Mutating a nanobody against the ribonuclease VapC

Target, bacterial ribonuclease VapC: MRYLLDTNIVSFHIRRSSAALQRRLRRVRAGSVALSVVTEMELRYGLARDPALRIAPLVEAFLAGITILPLDSDVARAYARARAQLEAKGTPIGPLDLMIGAHALAVGATLVTSDMREFRRIQGLRVVDWTGLSGPAHRT

Starting binder, a 116-residue nanobody (VHH): QVQLVESGGGLVRTGGSLRLSCAASGSDNPVSQVKWYRQAPGLQREWIATILRNGRKKYASSVEGRFTGSRENEETVYLYLNNLEPEDTAVYYCEVFDVLGLQSYWGQGTQVTVSS

Computed backbone of the complex, before any changes:
Amino acid sequence: MRYLLDTNIVSFHIRRSSAALQRRLRRVRAGSVALSVVTEMELRYGLARDPALRIAPLVEAFLAGITILPLDSDVARAYARARAQLEAKGTPIGPLDLMIGAHALAVGATLVTSDMREFRRIQGLRVVDWTGLSGPAHRT
Amino acid sequence: QVQLVESGGGLVRTGGSLRLSCAASGSDNPVSQVKWYRQAPGLQREWIATILRNGRKKYASSVEGRFTGSRENEETVYLYLNNLEPEDTAVYYCEVFDVLGLQSYWGQGTQVTVSS
């Protein structure tokens, strides 16, 4: 099983702000977890915006040690299909979230997110909330 | 639980070579980023090399050109020590950062002794 973590999940992890997330991550293999480069972009923007951030060394160590997946044409195809579907239903999502969701689709990964309502709109995407913030019916 | 084992140390003459290894043991904990350090008697631990998960490498100036890191697989990284000098005598350690536990693991170290 292969998981992508969204930006908020990484923040919860690094700040140790969800005990449920910490318990779940300790049961997965490090090689089964990755980030989209879009998530890296958002985390690095956070570092650039706040150069005195106390957790910056931990963010850097985390980014240096985790697998980060580049965007490619398979992601572009998944994005286009997902965007067209969402627009046909009149239920758009933010463009960065859509890129992350399409990335998970393209690589066949489950997206780990605390924003279950938004990401469930993407047809065919498996999503889980390891923090428990979206309620028990959405956990795996 | 990651258990790290350094190996490959020993006694060699000046100009000799050794291959150190850093191996993770335990279930399915891949060695992601590996940093190598050494500590000579009476001195502070010195960073000497970093081997990233993607195979990119960085070296301290004191060892660049003489030491080379390589990744064998997801569980094992090597450090090749060439053209050894007596000043390279130290205990060599590897460190792995566990991105899921947000903590570092260290091995017990392997002794390298370079005789004149």

The site comprised the target's helical residues H13, I14, L25, R26, A30, L58, A61, F62, A64 and G65, and its loop residues R16, V28, R29, V33, I66 and T67. Much of it was nonpolar, with several arginines alongside. Numbering runs sequentially along each chain and follows no antibody scheme. All structures were modelled, and every verdict on binding was a prediction drawn from those models, with nothing measured.

The starting binder made most of its contacts through CDR3. Its F97 lay against the target's L58 and A61, V99 against F62 and G65, L100 against V28 and A30, and L102 against H13, I14, R16 and L58. Backbone hydrogen bonds linked the binder's V99 to the target's H13, and G101 to R16. In CDR1, D28 formed a salt bridge with the target's R29, P30 met A30, and S32 met G65. In CDR2, R53 hydrogen-bonded to the target's T67. All mutations were in the binder, and each mutant was built on and compared with the best design so far, the incumbent.

The V99A mutant was scored against the starting design, and its predicted binding was judged far worse. Valine had covered the target's F62 and G65 from CDR3, while the alanine mutant could not be placed reliably on the target. Removing two methyl groups may have weakened the nonpolar fit, but without a dependable structure that remained a guess.

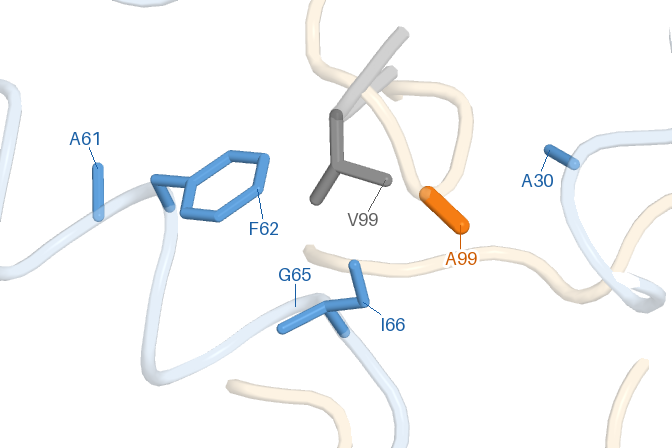
V99A beside the target's A61, F62, G65 and I66, with the old side chain gray, the new one orange and target residues blue. These views use one predicted model apiece and draw its polar contacts as dashes; the text counts only contacts that most of the models share.

The combination P30L, F97M and L100H was a heavy loser for predicted binding, and no credible complex emerged. It swapped the rigid proline next to the target's A30 for leucine, the ring over L58 and A61 for a flexible chain, and the leucine on V28 and A30 for a more polar histidine. Any of these could have disturbed the packing.

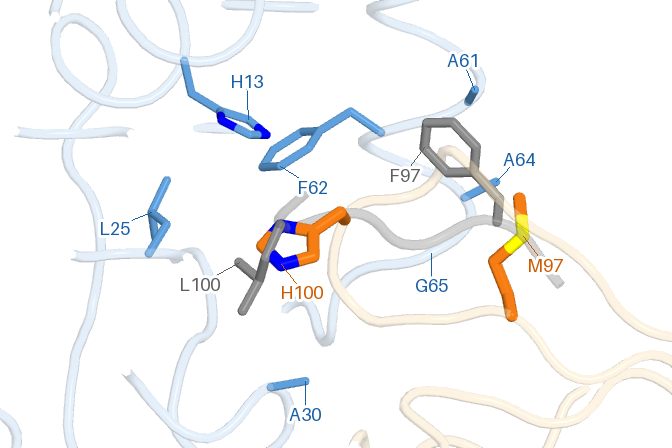
L100H and F97M with the target's H13, L25, A30, A61 and F62.

Next to the incumbent, the mutant carrying F97M, V99A and L100I was predicted to bind far worse. Its placement was also uncertain. All three CDR3 side chains stayed hydrophobic, but their shapes changed over the target's L58, F62 and V28. V99A had already fared as badly alone, so the result said little about methionine or isoleucine.

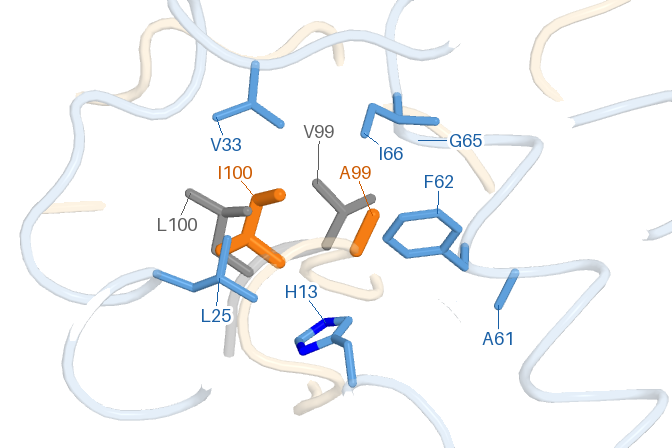
L100I and V99A with the target's H13, L25, V33, F62 and G65.

Our model estimated that L52E boosted binding. The CDR2 leucine had made no consistent contact, whereas glutamate rested against the target's A64. The neighbouring binder residue R53 also gained a backbone-to-backbone hydrogen bond with A64 and packed against G65. No salt bridge appeared, so the benefit probably came from a closer seating of CDR2 and not from charge pairing. This mutant became the incumbent.

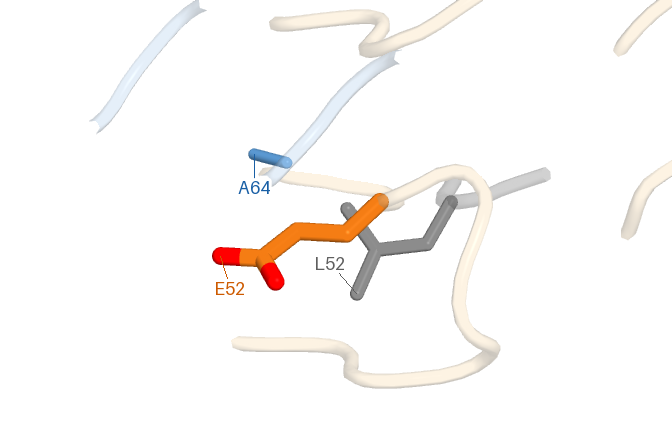
L52E beside the target's A64.

The mutant with N29W, F97Y and G101W performed worse than the incumbent in the prediction. The binder shifted on the target. W29 lost the asparagine's faint contact with the target's A30, Y97 kept A61 but left L58, and W101 lay against R26 in place of glycine's backbone bond to R16. The binder's L102 also came away from I14 and L58. The added bulk seemed to displace CDR3, though no single mutation could be blamed.

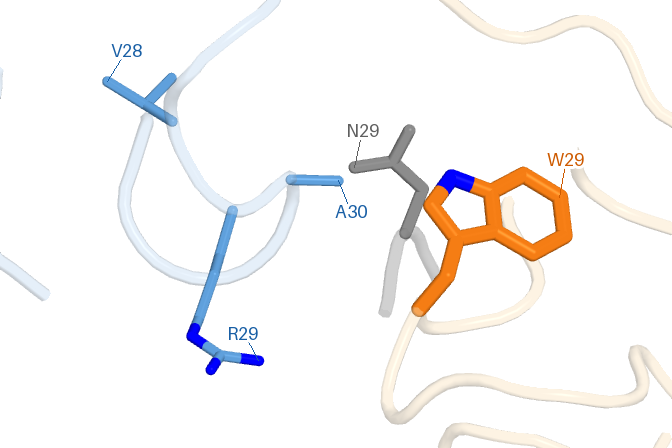
N29W near the target's V28, R29 and A30.

V99A was scored again, now on the incumbent containing E52, and its predicted binding was judged far worse. Once more, no trustworthy arrangement replaced the one in which valine touched the target's F62 and G65. The added CDR2 contacts were evidently not enough to compensate.

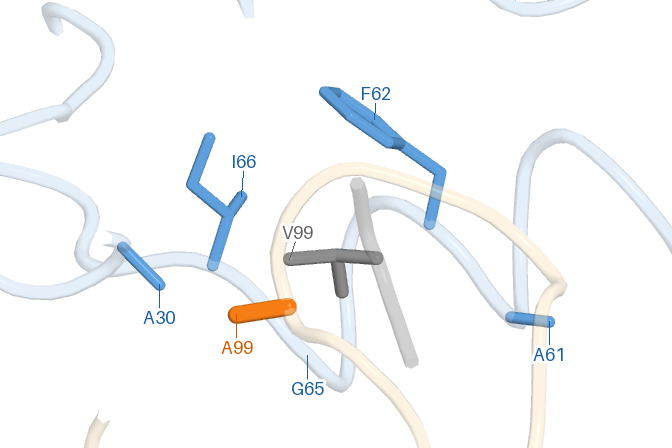
V99A with the target's A30, A61, F62, G65 and I66.

N54L came out as a loser for predicted binding. Neither asparagine nor leucine held a stable contact from this CDR2 position. However, the binder's E52 lost the target's A64, and R53 lost both its backbone bond to A64 and its packing on G65. These were the contacts that had arrived with L52E. Asparagine readily adopts turn conformations, so it may have been supporting the shape of the loop.

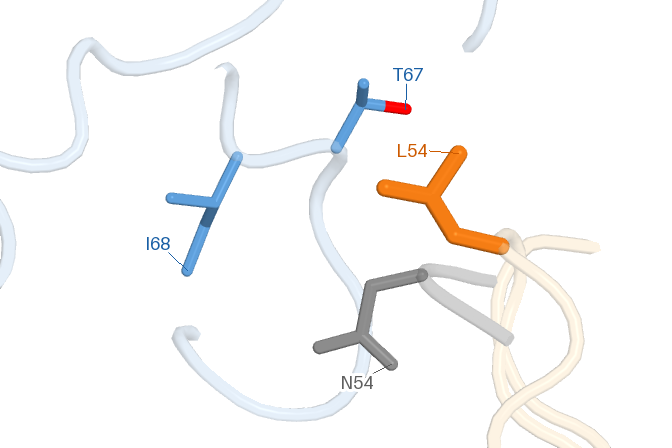
N54L near the target's T67 and I68, with the old binder laid onto the new pose.

Compared with the incumbent, the L100E mutant was expected to bind far worse. The CDR3 leucine had nestled against the target's V28 and A30, and with glutamate the model found no convincing pose. A carboxylate is costly to bury against nonpolar groups, which was a likely cause. The target's nearby arginines did not make an acid acceptable here.

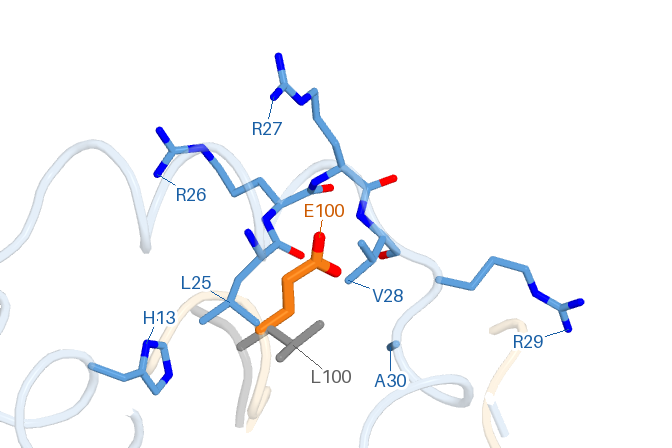
L100E with the target's H13, L25, R26, V28, R29 and A30.

The model estimated that P30S, V99A and G101S together left binding about unchanged. S30 only grazed the target's A30 and G31, while S101 kept the backbone bond to R16. A99 retained the bond to H13 and the packing on F62 and G65, so valine was not indispensable. One of the serines may have helped accommodate alanine, but the contacts did not show how. The incumbent was kept.

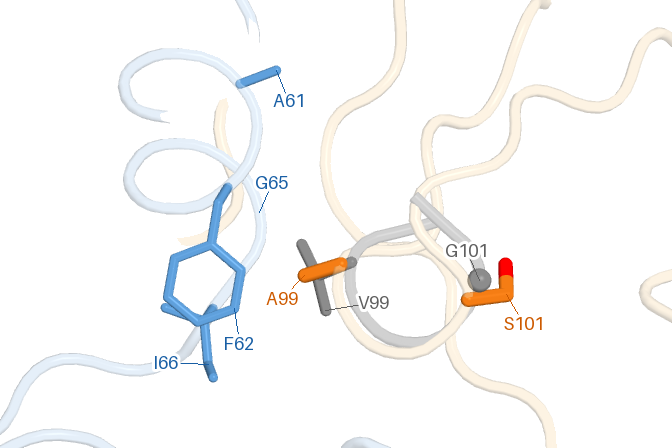
V99A and G101S with the target's A61, F62, G65 and I66.

Against the target, the mutant with N29D, S32R and L102K was predicted to perform far worse than the incumbent. It gave no reliable complex. It added an acid near the target's A30, a long arginine where serine had met G65, and a lysine where leucine had touched H13, I14, R16 and L58. A positive charge among those nonpolar groups and next to R16 was a plausible liability, though it was not tested alone.

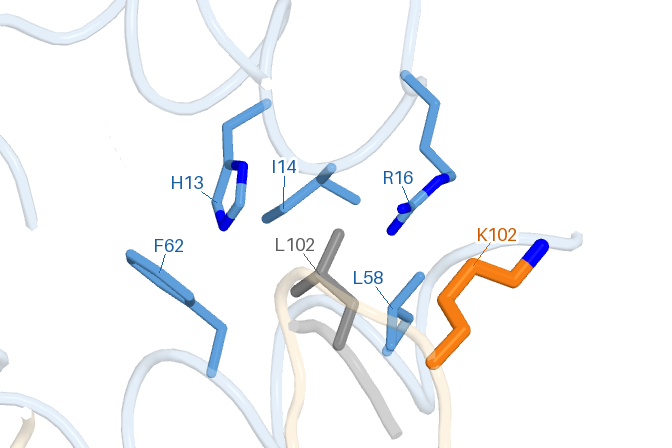
L102K with the target's H13, I14, R16, L58 and F62, the mutant laid onto the earlier design's pose.

Q33L, R53K and Q103E were scored together, and predicted binding was judged far better. In CDR1, Q33 had touched the target's A64, and leucine reached both A61 and A64, a natural match for that alanine surface. K53 kept the backbone bond to A64 and the packing on G65 and I66, but gave up arginine's hydrogen bond to T67. Position 103 in CDR3 had no lasting contact before or after. The binder's N54 gained a hydrogen bond to the backbone of the target's I68, while L102 lost L58. Leucine offered the most visible explanation, but the credit could not be divided. All three mutations were carried forward.

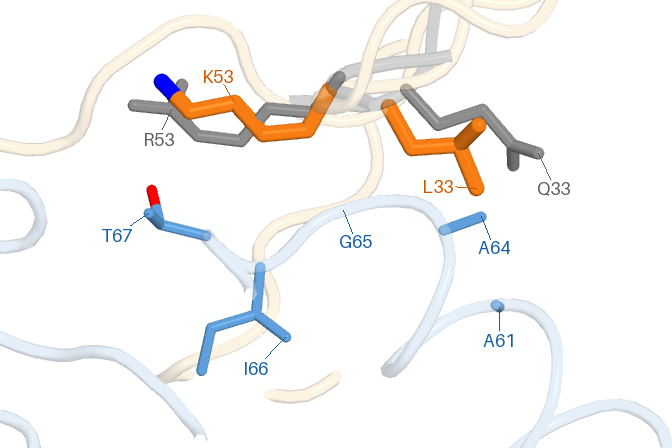
R53K and Q33L with the target's A61, A64, G65, I66 and T67.

The set S32Q, V99Y and L102P was a severe loser for predicted binding, with no well-defined pose. Larger side chains replaced the two that had lain on the target's G65, where there was probably little room. Proline also constrained CDR3 and removed the amide hydrogen of L102, a residue whose backbone had been bonded to the target's R16.

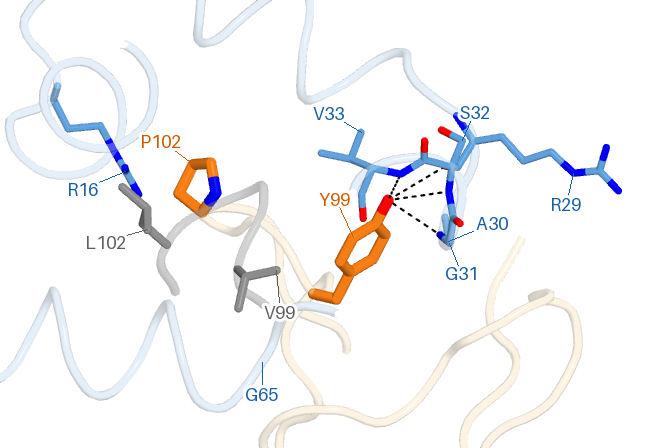
V99Y and L102P with the target's R16, A30, V33 and G65.

Next to the incumbent, the mutant with S32T, F97Y and L102F was modelled as binding worse. T32 only brushed the target's A30 and G65, and Y97 lost L58 and A61. F102 kept H13 and R16 but lost I14 and the backbone bond to R16. The binder's L33 also left A61. New packing by the binder's D28, K53 and L100, on the target's R29, T67 and V33 respectively, apparently did not make up for those losses.

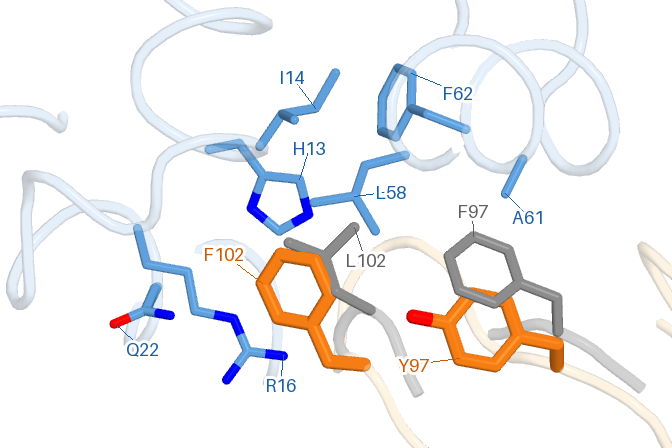
L102F and F97Y with the target's H13, I14, R16, L58, A61 and F62.

Our model estimated that D28N, S32G and G101S boosted binding. D28 was by then only skimming the target's R29 and A30, and asparagine skimmed R26 and V28 as well. G32 made lighter contact with G65 than serine had. S101 formed a backbone bond to R16, which G101 had only grazed in the incumbent, and the binder's V99 gained packing on I66. In exchange, N54 lost its bonds to the backbone of the target's I66 and I68, and L102 lost its bond to R16. The net gain could not be traced to one mutation. This mutant became the incumbent.

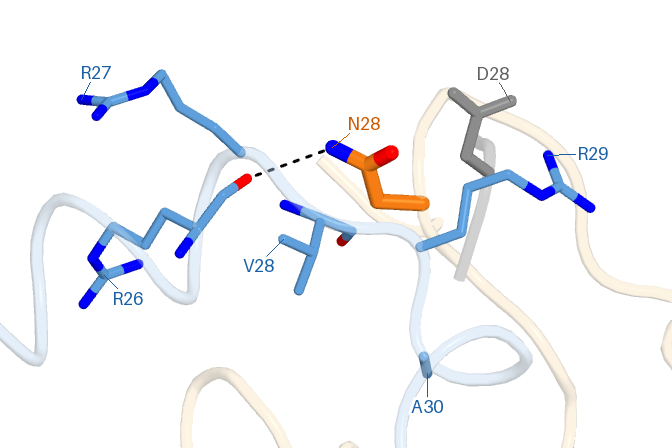
D28N beside the target's R26, V28, R29 and A30.

The mutant with D98F, V99A and S104T performed on par with the incumbent in the prediction. CDR3 positions 98 and 104 had no persistent target contact before or after. A99 kept the target's H13, F62 and G65 but lost I66, and the binder's L100 lost its backbone bond to H13 and its packing on V28 and A30. Meanwhile N54 regained its bonds to I66 and I68 and packed on I68, perhaps offsetting those losses. Both mutants that tolerated A99 contained S101, though each had other changes too. The incumbent stayed.

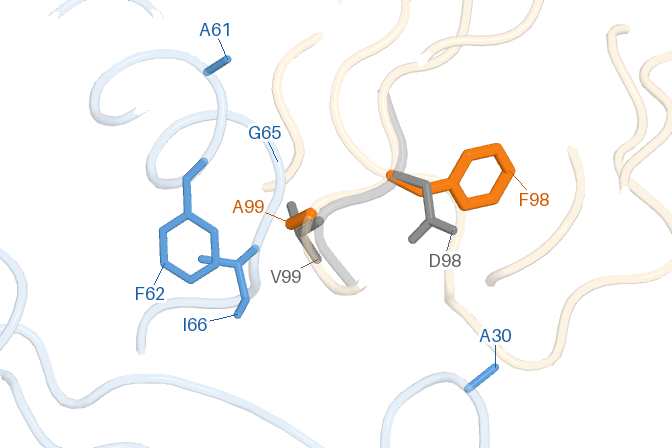
V99A and D98F with the target's A30, A61, F62, G65 and I66.

G32R was scored against the incumbent, and its predicted binding was judged worse. Where glycine had scarcely met the target's G65, arginine packed on A30 and G65 and hydrogen-bonded to T67 and the G65 backbone. Yet the binder's K53 lost I66, and L100 lost its backbone bond to H13. The long side chain seemed to make its own contacts at the expense of the neighbouring loops.

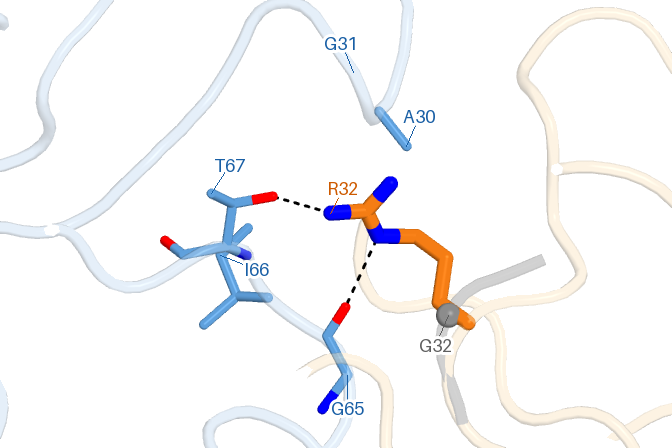
G32R with the target's A30, G31, G65, I66 and T67.

The best design overall carried D28N, S32G, Q33L, L52E, R53K, G101S and Q103E. It was predicted to bind far better than the start, and its interface was modelled with confidence.

Final binder: QVQLVESGGGLVRTGGSLRLSCAASGSNNPVGLVKWYRQAPGLQREWIATIEKNGRKKYASSVEGRFTGSRENEETVYLYLNNLEPEDTAVYYCEVFDVLSLESYWGQGTQVTVSS

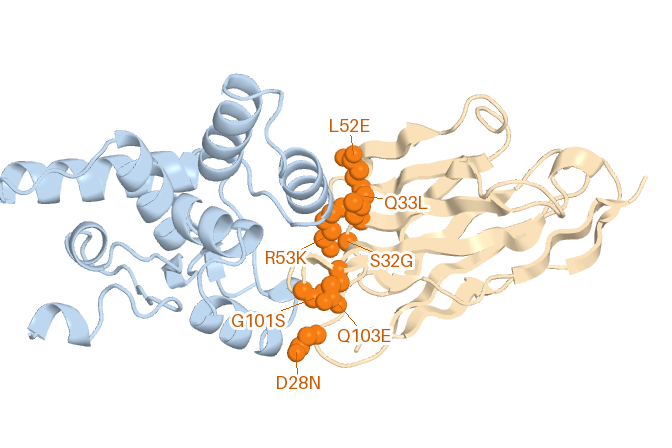
The whole final complex, with the target pale blue, the binder pale orange and side chains that differ from the start as orange spheres.

The predictions favored a hydrophobic CDR3 held by backbone hydrogen bonds. That meant F97 on the target's L58 and A61, V99 on F62, G65 and I66, L100 on V28 and A30, and L102 on H13, I14, R16 and L58. The backbones of positions 99 and 100 bonded to the target's H13, and that of a small S101 to R16. Around this core, the favored design placed a nonpolar L33 on the target's A61 and A64 and kept position 32 small. In CDR2, E52 and K53 sat against the target's A64 to I66, apparently supported by N54.

The clearest things to avoid, from single mutations, were an acid at binder position 100, arginine at 32 and leucine at 54. Alanine at 99 was risky and at best part of a neutral combination. Replacing F97 or L102, or putting large aromatics at 99 or 101, was disfavored too, but only in mutants with several changes.